A nanobody, the starting design, sits against a largely helical patch on its target, a bacterial acyl carrier protein. All structures and outcomes described here are computed; none has been measured.

Target sequence: MDNIREEIRQYILSQFLPGERSANLQDDTPLLTSGIVDSLGMLRMIGFIEQRFVIEVDAHDATVDNFERIQDIAVFIESKRATRK

Starting nanobody sequence: QVQLVESGGGLVQAGGSLRLSCVVSGSVLSVNITGWYRQAPGKQRELVAAILSGGITVYVDSVKGRFTISKDNAKKTVYLQMNSLKPEDTADYFCNLMQFGERLEEVWGQGTQVTVSS

The predicted pose of the binder on its target:
């Protein structure tokens, strides 16, 4: 069983919020519109996701709807895994 | 070992164009980001544009509509097409590679100077 949400949370804490307590980053915390993850940060996060979860993120997938929150990212990753076969 | 070599810098009048090239040598991991950064005297280095290996791009607001990042995988080259150049674009321009393996690895080029005269 993959713990996609926890892996994404730990990545965001380590890369964008050093020293922040994990309890302060919730699954519904805005990432993009809050400025926690800027445009280069979004590219870096997509690169991490592609490598870690072995999926391909197309340009039309790289939207605020898909990447705004940890919960959104997790649903997106699960959707891409389901269509990979 | 990955190496980056920039070229194409020079002196150009305001309103002119330049194309920067960054030739990537060595073995590069399939998931990577190539980008252009710039640093003017007395200022911090800032992102200009970046492209993910899958083609997704980002630009700093001040260059949107004027600069285009692209790549030619056959030539292992990343380009920055700079149009409608302004004196404030004057800087050293650096190529950067981030690649995704067991950990993120980052490599910098030596830089190429762009000077835009009024």
């Amino acid at each position: 069983m993959d713990n996609i949400r926890e892996e994404i949370r730990q990545y965001i804490l380590s890369q964008f919020l050093p020293g922040e307590r994990s309890a302060n980053l919730q699954d519904d915390t805005p990432l993009l519109t809050s400025g926690i993850v800027d445009s280069l940060g979004m590219l870096r996060m997509i690169g991490f996701i592609e490598q870690r979860f072995v999926i391909e993120v197309d340009a039309h997938d790289a939207t605020v709807d898909n990447f705004e929150r940890i919960q959104d990212i997790a649903v997106f990753i699960e959707s891409k895994r389901a269509t990979r076969k | 070992q990955v190496q980056l070599v920039e070229s194409g810098g020079g002196l150009v009048q305001a309103g002119g164009s330049l194309r920067l090239s960054c030739v990537v040598s060595g073995s590069v991991l399939s998931v990577n980001i190539t980008g252009w950064y710039r640093q003017a005297p007395g200022k911090q280095r800032e992102l200009v544009a970046a492209i993910l290996s899958g083609g997704i791009t980002v630009y700093v607001d001040s260059v949107k509509g004027r600069f285009t990042i692209s790549k030619d995988n056959a030539k292992k080259t990343v380009y920055l097409q700079m149009n409608s150049l302004k004196p404030e674009d004057t800087a050293d321009y650096f190529c950067n590679l981030m690649q995704f393996g067991e950990r993120l690895e980052e490599v910098w080029g030596q830089g190429t100077q762009v000077t835009v005269s009024s």

Residues are numbered sequentially along each chain, not by an antibody scheme. From the binder's CDR1, Val31 rests on target Gly47, and Ile33 on target Leu43 and Arg44. Framework Leu47 meets target Leu40. In CDR2, Leu52, Ile56 and Val58 gather around target Leu43, with Ile56 extending to a neighboring loop. In CDR3, Met98 lies against target Arg44, and Phe100 covers target Arg44, Gly47, Phe48 and Gln51. Each trial alters the best design so far, called the parent.

What happens on changing binder methionine 98 to glutamate?

Prediction: Predicted affinity is higher. Methionine only packs against target Arg44, whereas glutamate forms a salt bridge with it. Pairing opposite charges probably explains the gain, and this variant becomes the parent.

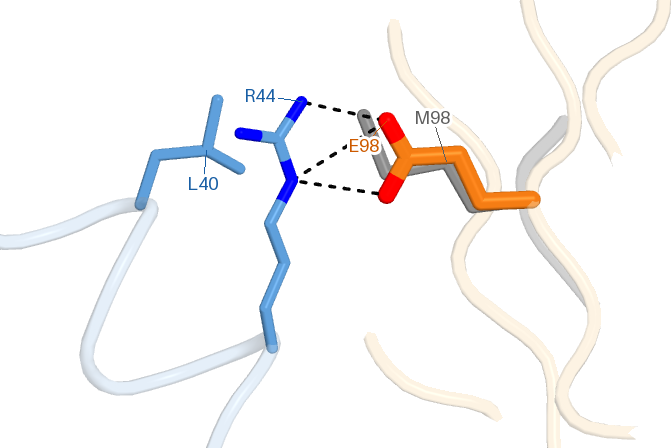
Methionine 98 to glutamate near target Leu40 and Arg44, with the old side chain gray, the new one orange and target residues blue. Here and below, any dashes link polar atoms that lie close in one sampled model; the text follows the consensus of the predictions, so the two can differ.

How does the binder respond to isoleucine 33 to proline together with phenylalanine 100 to tryptophan?

Prediction: It is expected to be a far weaker binder, and no reliable pose emerges. Both original side chains pack on the helix carrying target Arg44. Proline constrains the backbone and tryptophan adds bulk, but their effects cannot be separated here.

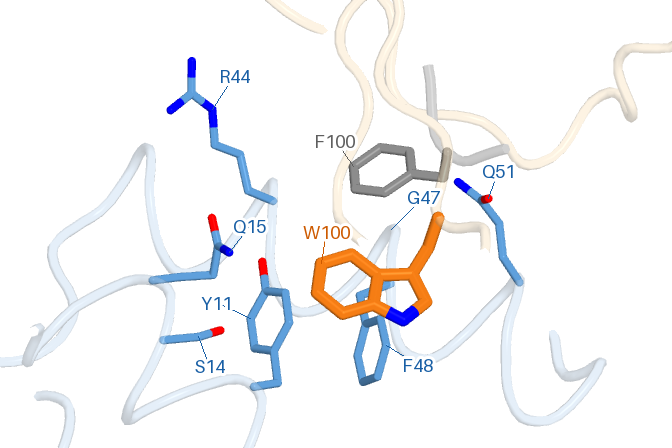
Phenylalanine 100 to tryptophan, with target Arg44, Gly47, Phe48 and Gln51.

What about isoleucine 33 to arginine in CDR1?

Prediction: The predicted effect is strongly negative, leaving the binder's placement uncertain. Isoleucine offers a compact nonpolar surface to target Leu43 and Arg44. A long, positive side chain plausibly suits neither the leucine nor the like-charged arginine.

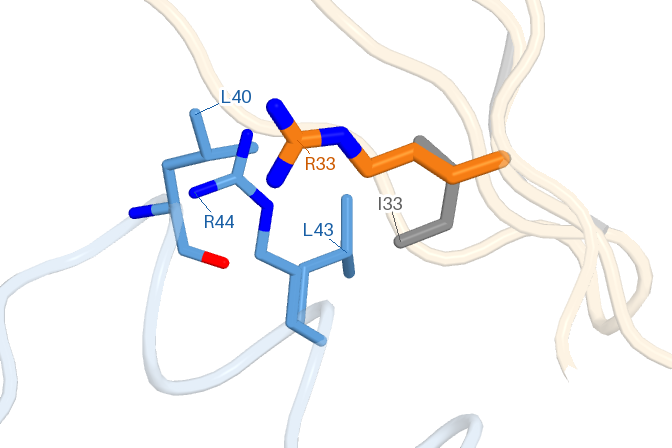
Isoleucine 33 to arginine, laid onto the parent's pose beside target Leu40, Leu43 and Arg44.

What follows from pairing binder leucine 52 to isoleucine with phenylalanine 100 to tryptophan?

Prediction: This is a poorer predicted binder. Ile52 keeps leucine's contacts with target Leu43 and Ile46. Trp100 holds target Arg44 and Gly47 but loses Phe48 and Gln51, while binder Ile56 slips off target Ile46. The thinner packing may be the cost, though either substitution could contribute.

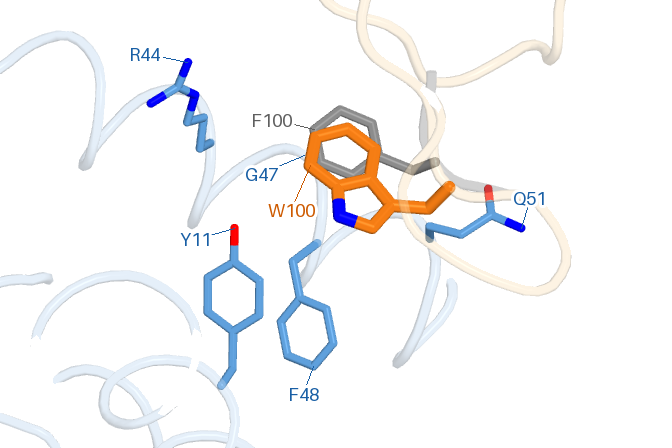
Phenylalanine 100 to tryptophan among target Tyr11, Arg44, Gly47, Phe48 and Gln51.

What does valine 58 to isoleucine do in CDR2?

Prediction: Predicted affinity is about the same. The longer side chain retains target Ser39 and Leu43 and also reaches Leu40. There seems to be room for it, but the added contact brings no clear benefit, so the parent stays.

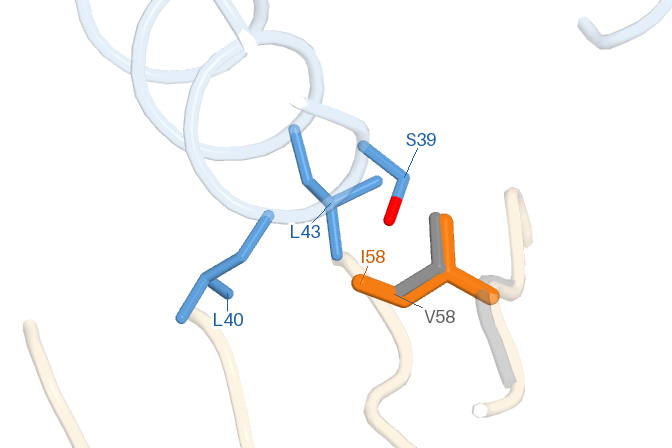
Valine 58 to isoleucine beside target Ser39, Leu40 and Leu43.

How does CDR2 take alanine 50 to methionine with valine 58 to arginine?

Prediction: The variant is far inferior by the score and has no dependable pose. Binder Ala50 only grazes target Leu40 and Leu43, while Val58 lies on target Ser39 and Leu43. Crowding from methionine, charge beside the leucines, or both could be responsible.

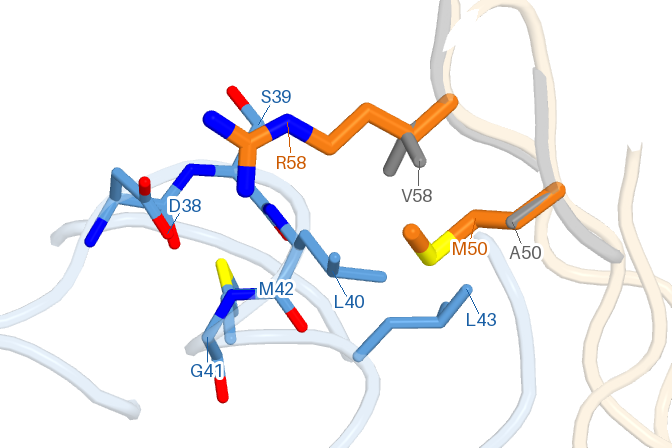
Valine 58 to arginine and alanine 50 to methionine, laid onto the parent's pose near target Ser39, Leu40 and Leu43.

What comes of phenylalanine 100 to tyrosine in CDR3?

Prediction: The predicted effect is roughly neutral. Phenylalanine's packing gives way to a backbone hydrogen bond to target Gln51. Binder Leu52 picks up target Gly47, and binder Val31 loses a contact with target Glu50. These shifts appear to cancel, and Phe100 is retained.

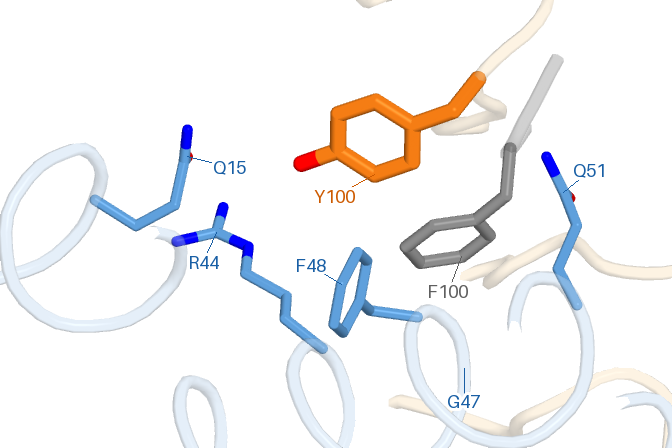
Phenylalanine 100 to tyrosine, with target Arg44, Gly47, Phe48 and Gln51.

What if the substitution is binder alanine 50 to tyrosine?

Prediction: Predicted affinity is much lower, and the complex cannot be modelled with confidence. Alanine's light touch on target Leu40 and Leu43 might look like a gap to fill, but the space is probably too tight for an aromatic ring.

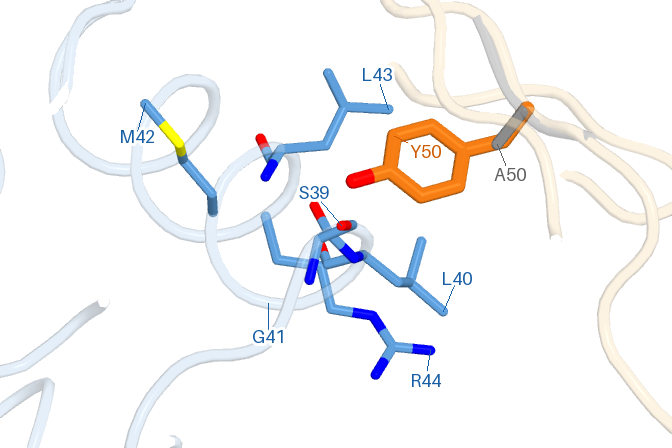
Alanine 50 to tyrosine, laid onto the parent's pose by target Leu40, Leu43 and Arg44.

How does the design fare with leucine 52 to threonine and serine 53 to glycine in CDR2?

Prediction: It is expected to be a stronger binder. Thr52 keeps target Leu43 but gives up Ile46, and binder Ile56 loses target Ala59. Neither serine nor glycine at 53 touches the target steadily. The contacts do not explain the gain, though smaller residues might let the loop settle more easily. Both substitutions pass into the new parent.

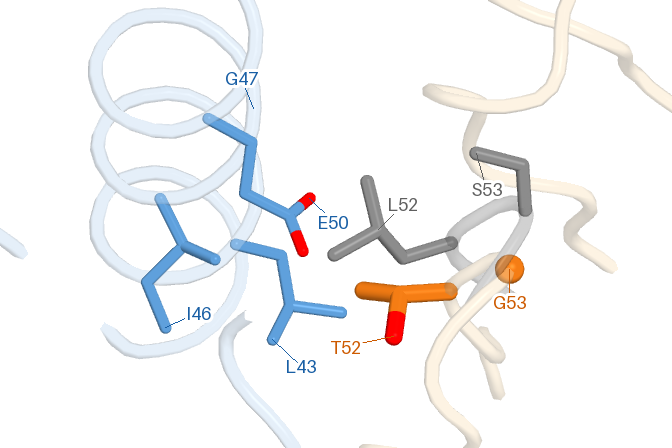
Leucine 52 to threonine and serine 53 to glycine, near target Leu43, Ile46, Gly47 and Glu50.

What results from combining binder asparagine 32 to tyrosine, threonine 34 to isoleucine and valine 58 to isoleucine?

Prediction: The combination is superior by the score and becomes the parent. Ile58 again adds target Leu40, while positions 32 and 34 make no lasting target contact before or after. Since Ile58 alone was neutral in an earlier parent, the CDR1 substitutions may help indirectly, perhaps by shaping the loop around binder Ile33.

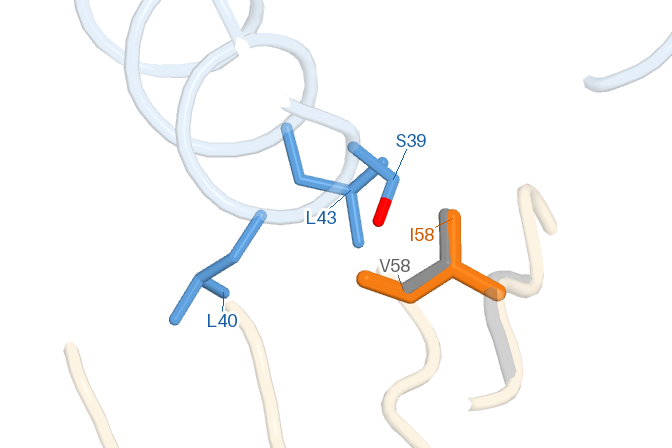
Valine 58 to isoleucine, with target Ser39, Leu40 and Leu43.

What is the effect of binder threonine 52 to tryptophan?

Prediction: This is a much poorer predicted binder, with no convincing pose. Threonine sits against target Leu43, as leucine and isoleucine also did at this position. The far larger indole ring likely exceeds the available space.

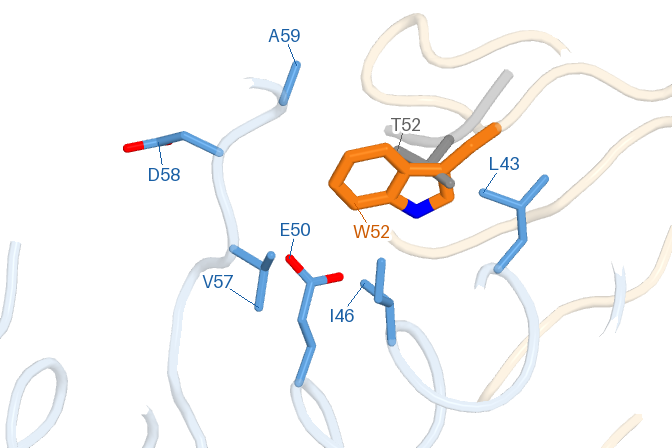
Threonine 52 to tryptophan near target Leu43, Ile46 and Glu50.

How about glycine 55 to isoleucine in CDR2?

Prediction: The predicted effect is heavily negative, and the pose becomes unreliable. Glycine merely brushes target Ala59. A branched side chain could collide with that target loop or disfavor a backbone bend that glycine allows.

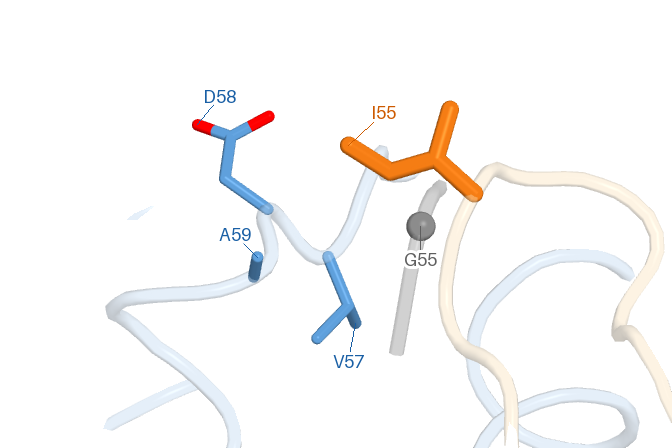
Glycine 55 to isoleucine beside target Val57, Asp58 and Ala59.

What does glycine 101 to histidine do in CDR3?

Prediction: The variant is far inferior by the score. Histidine, like glycine, scarcely meets target Gln51, but neighboring binder Phe100 loses its packing on target Arg44 and Gln51. Gly101 may matter because it lets the loop position that ring.

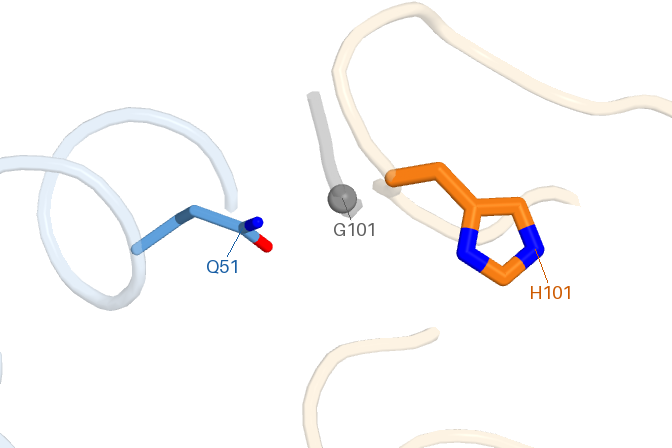
Glycine 101 to histidine next to target Gln51.

What happens with binder alanine 50 to valine plus glutamate 98 to glycine?

Prediction: Predicted affinity is far lower, with no trustworthy pose. Glycine cannot make the salt bridge to target Arg44, and valine adds bulk where alanine just skims target Leu43. Either could be damaging.

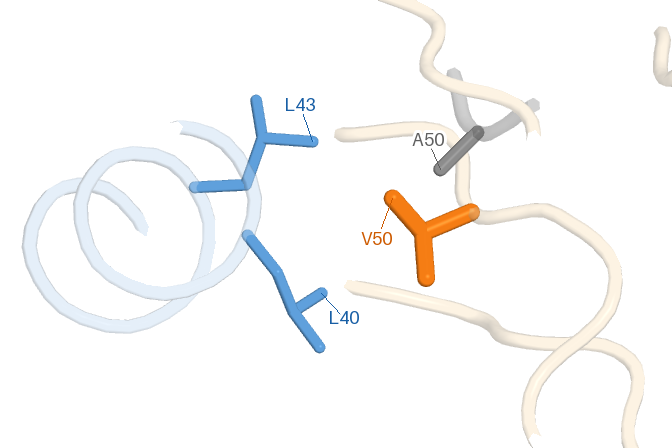
Alanine 50 to valine beside target Leu40 and Leu43.

How do binder glycine 54 to valine, phenylalanine 100 to tryptophan and glycine 101 to alanine act together?

Prediction: A much weaker binder is expected. Gly54 lightly touches target Val57, Asp58 and Ala59, whereas valine packs on target Glu56. Trp100 loses target Phe48, and Ala101 remains marginal to target Gln51. A poorer ring fit or stiffer loops may contribute, but no single substitution can be blamed.

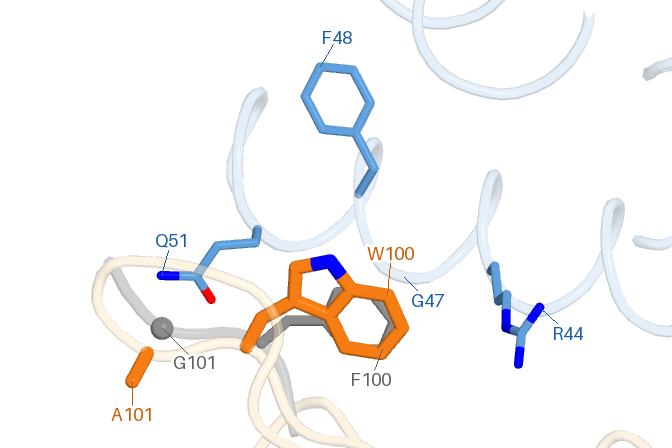
Phenylalanine 100 to tryptophan and glycine 101 to alanine, with target Arg44, Gly47, Phe48 and Gln51.

And binder glycine 54 to threonine on its own?

Prediction: Predicted affinity is essentially unchanged. Where glycine hardly touches the target loop, threonine packs on target Val57 and hydrogen-bonds to its backbone. Position 54 can evidently hold a side chain, but the new contacts bring no net gain and the parent stands.

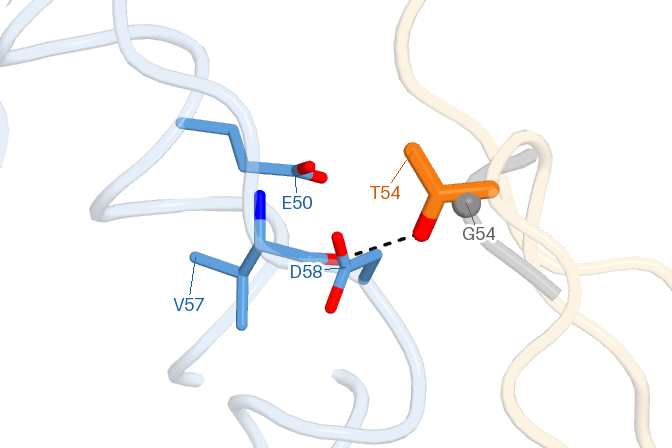
Glycine 54 to threonine near target Glu50, Val57 and Asp58.

What comes of binder isoleucine 58 to valine with glutamate 98 to methionine?

Prediction: These returns to the starting residues give a far poorer predicted binder. Val58 no longer reaches target Leu40, and Met98 replaces the salt bridge to target Arg44 with simple packing. The earlier single substitutions suggest that the lost charge pair matters more.

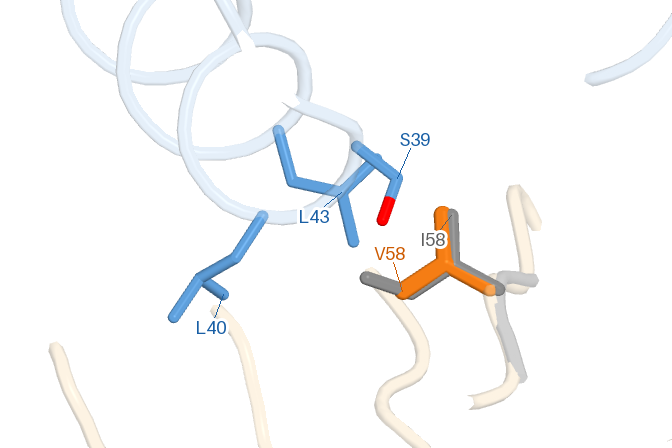
Isoleucine 58 to valine against target Ser39, Leu40 and Leu43.

What follows from binder alanine 50 to serine with glutamate 98 to arginine?

Prediction: The predicted effect is sharply negative, and no credible pose is found. Arginine puts a positive charge where glutamate paired with target Arg44, making repulsion a likely cause. Serine adds polarity near target Leu43, but its share is unknown.

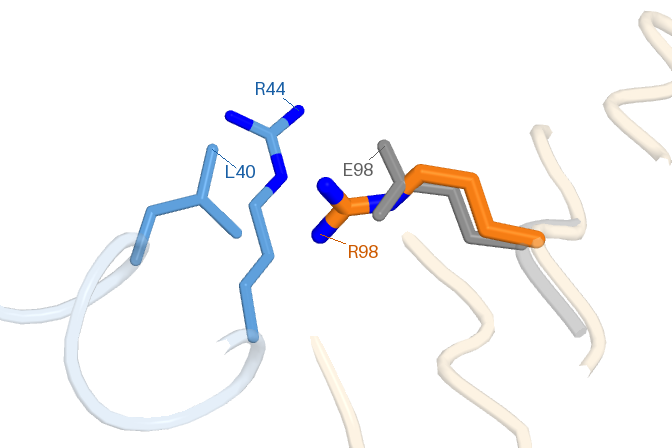
Glutamate 98 to arginine, laid onto the parent's pose by target Leu40 and Arg44.

How does the binder take isoleucine 56 to tyrosine with phenylalanine 100 to histidine?

Prediction: Predicted affinity is lower. Tyr56 keeps target Leu43, Ile46 and Ala62 but loses Val57 and Asp58, while the smaller, more polar His100 retains only target Phe48. Binder Val31 moves from target Gly47 to Gln51, and binder Ile33 and Ala50 gain packing on target Gly47 and Leu43, respectively. These shifts apparently fail to offset the losses.

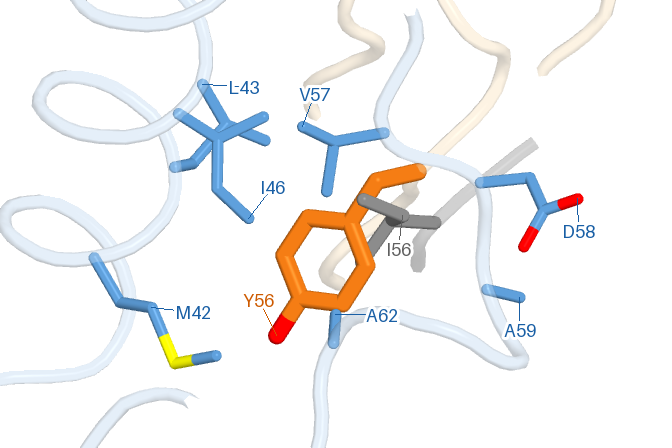
Isoleucine 56 to tyrosine among target Leu43, Ile46, Val57, Asp58 and Ala62.

The best design overall carries Tyr32, Ile34, Thr52, Gly53, Ile58 and Glu98. It is far superior to the starting nanobody by the score, and its interface is modelled with confidence.

Final nanobody sequence: QVQLVESGGGLVQAGGSLRLSCVVSGSVLSVYIIGWYRQAPGKQRELVAAITGGGITIYVDSVKGRFTISKDNAKKTVYLQMNSLKPEDTADYFCNLEQFGERLEEVWGQGTQVTVSS

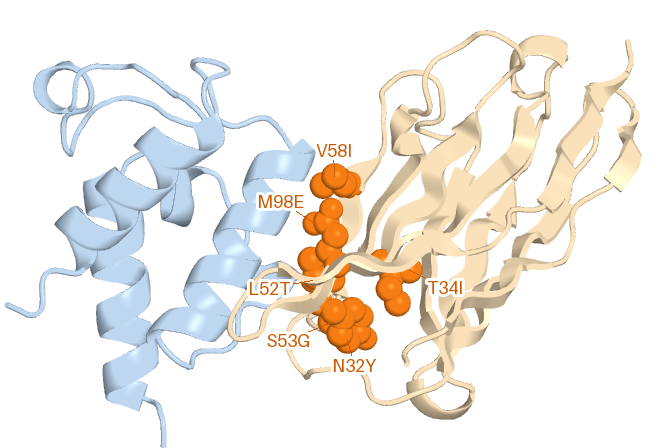
The whole final complex, with the target pale blue, the binder pale orange and side chains that differ from the start as orange spheres.

Against this target, the predictions favor a negative charge at binder position 98, facing target Arg44, and compact, mostly nonpolar packing around target Leu40, Leu43 and Ile46. Binder Ile33, Leu47, Thr52, Ile56 and Ile58 supply that packing, with Val31 alongside on target Gly47 and Glu50. Phenylalanine suits binder position 100, across target Arg44, Gly47, Phe48 and Gln51, and tyrosine does about as well. The predictions also favor keeping binder Ala50, Gly55 and Gly101 small, and retaining Tyr32, Ile34 and Gly53, which arrived in beneficial combinations without steady target contacts of their own.

They argue against positive charge near target Arg44, loss of the salt bridge, and large rings at binder positions 50 and 52. Every variant with tryptophan at 100 also fares worse, though always alongside other substitutions. An extra contact alone does not assure higher predicted affinity.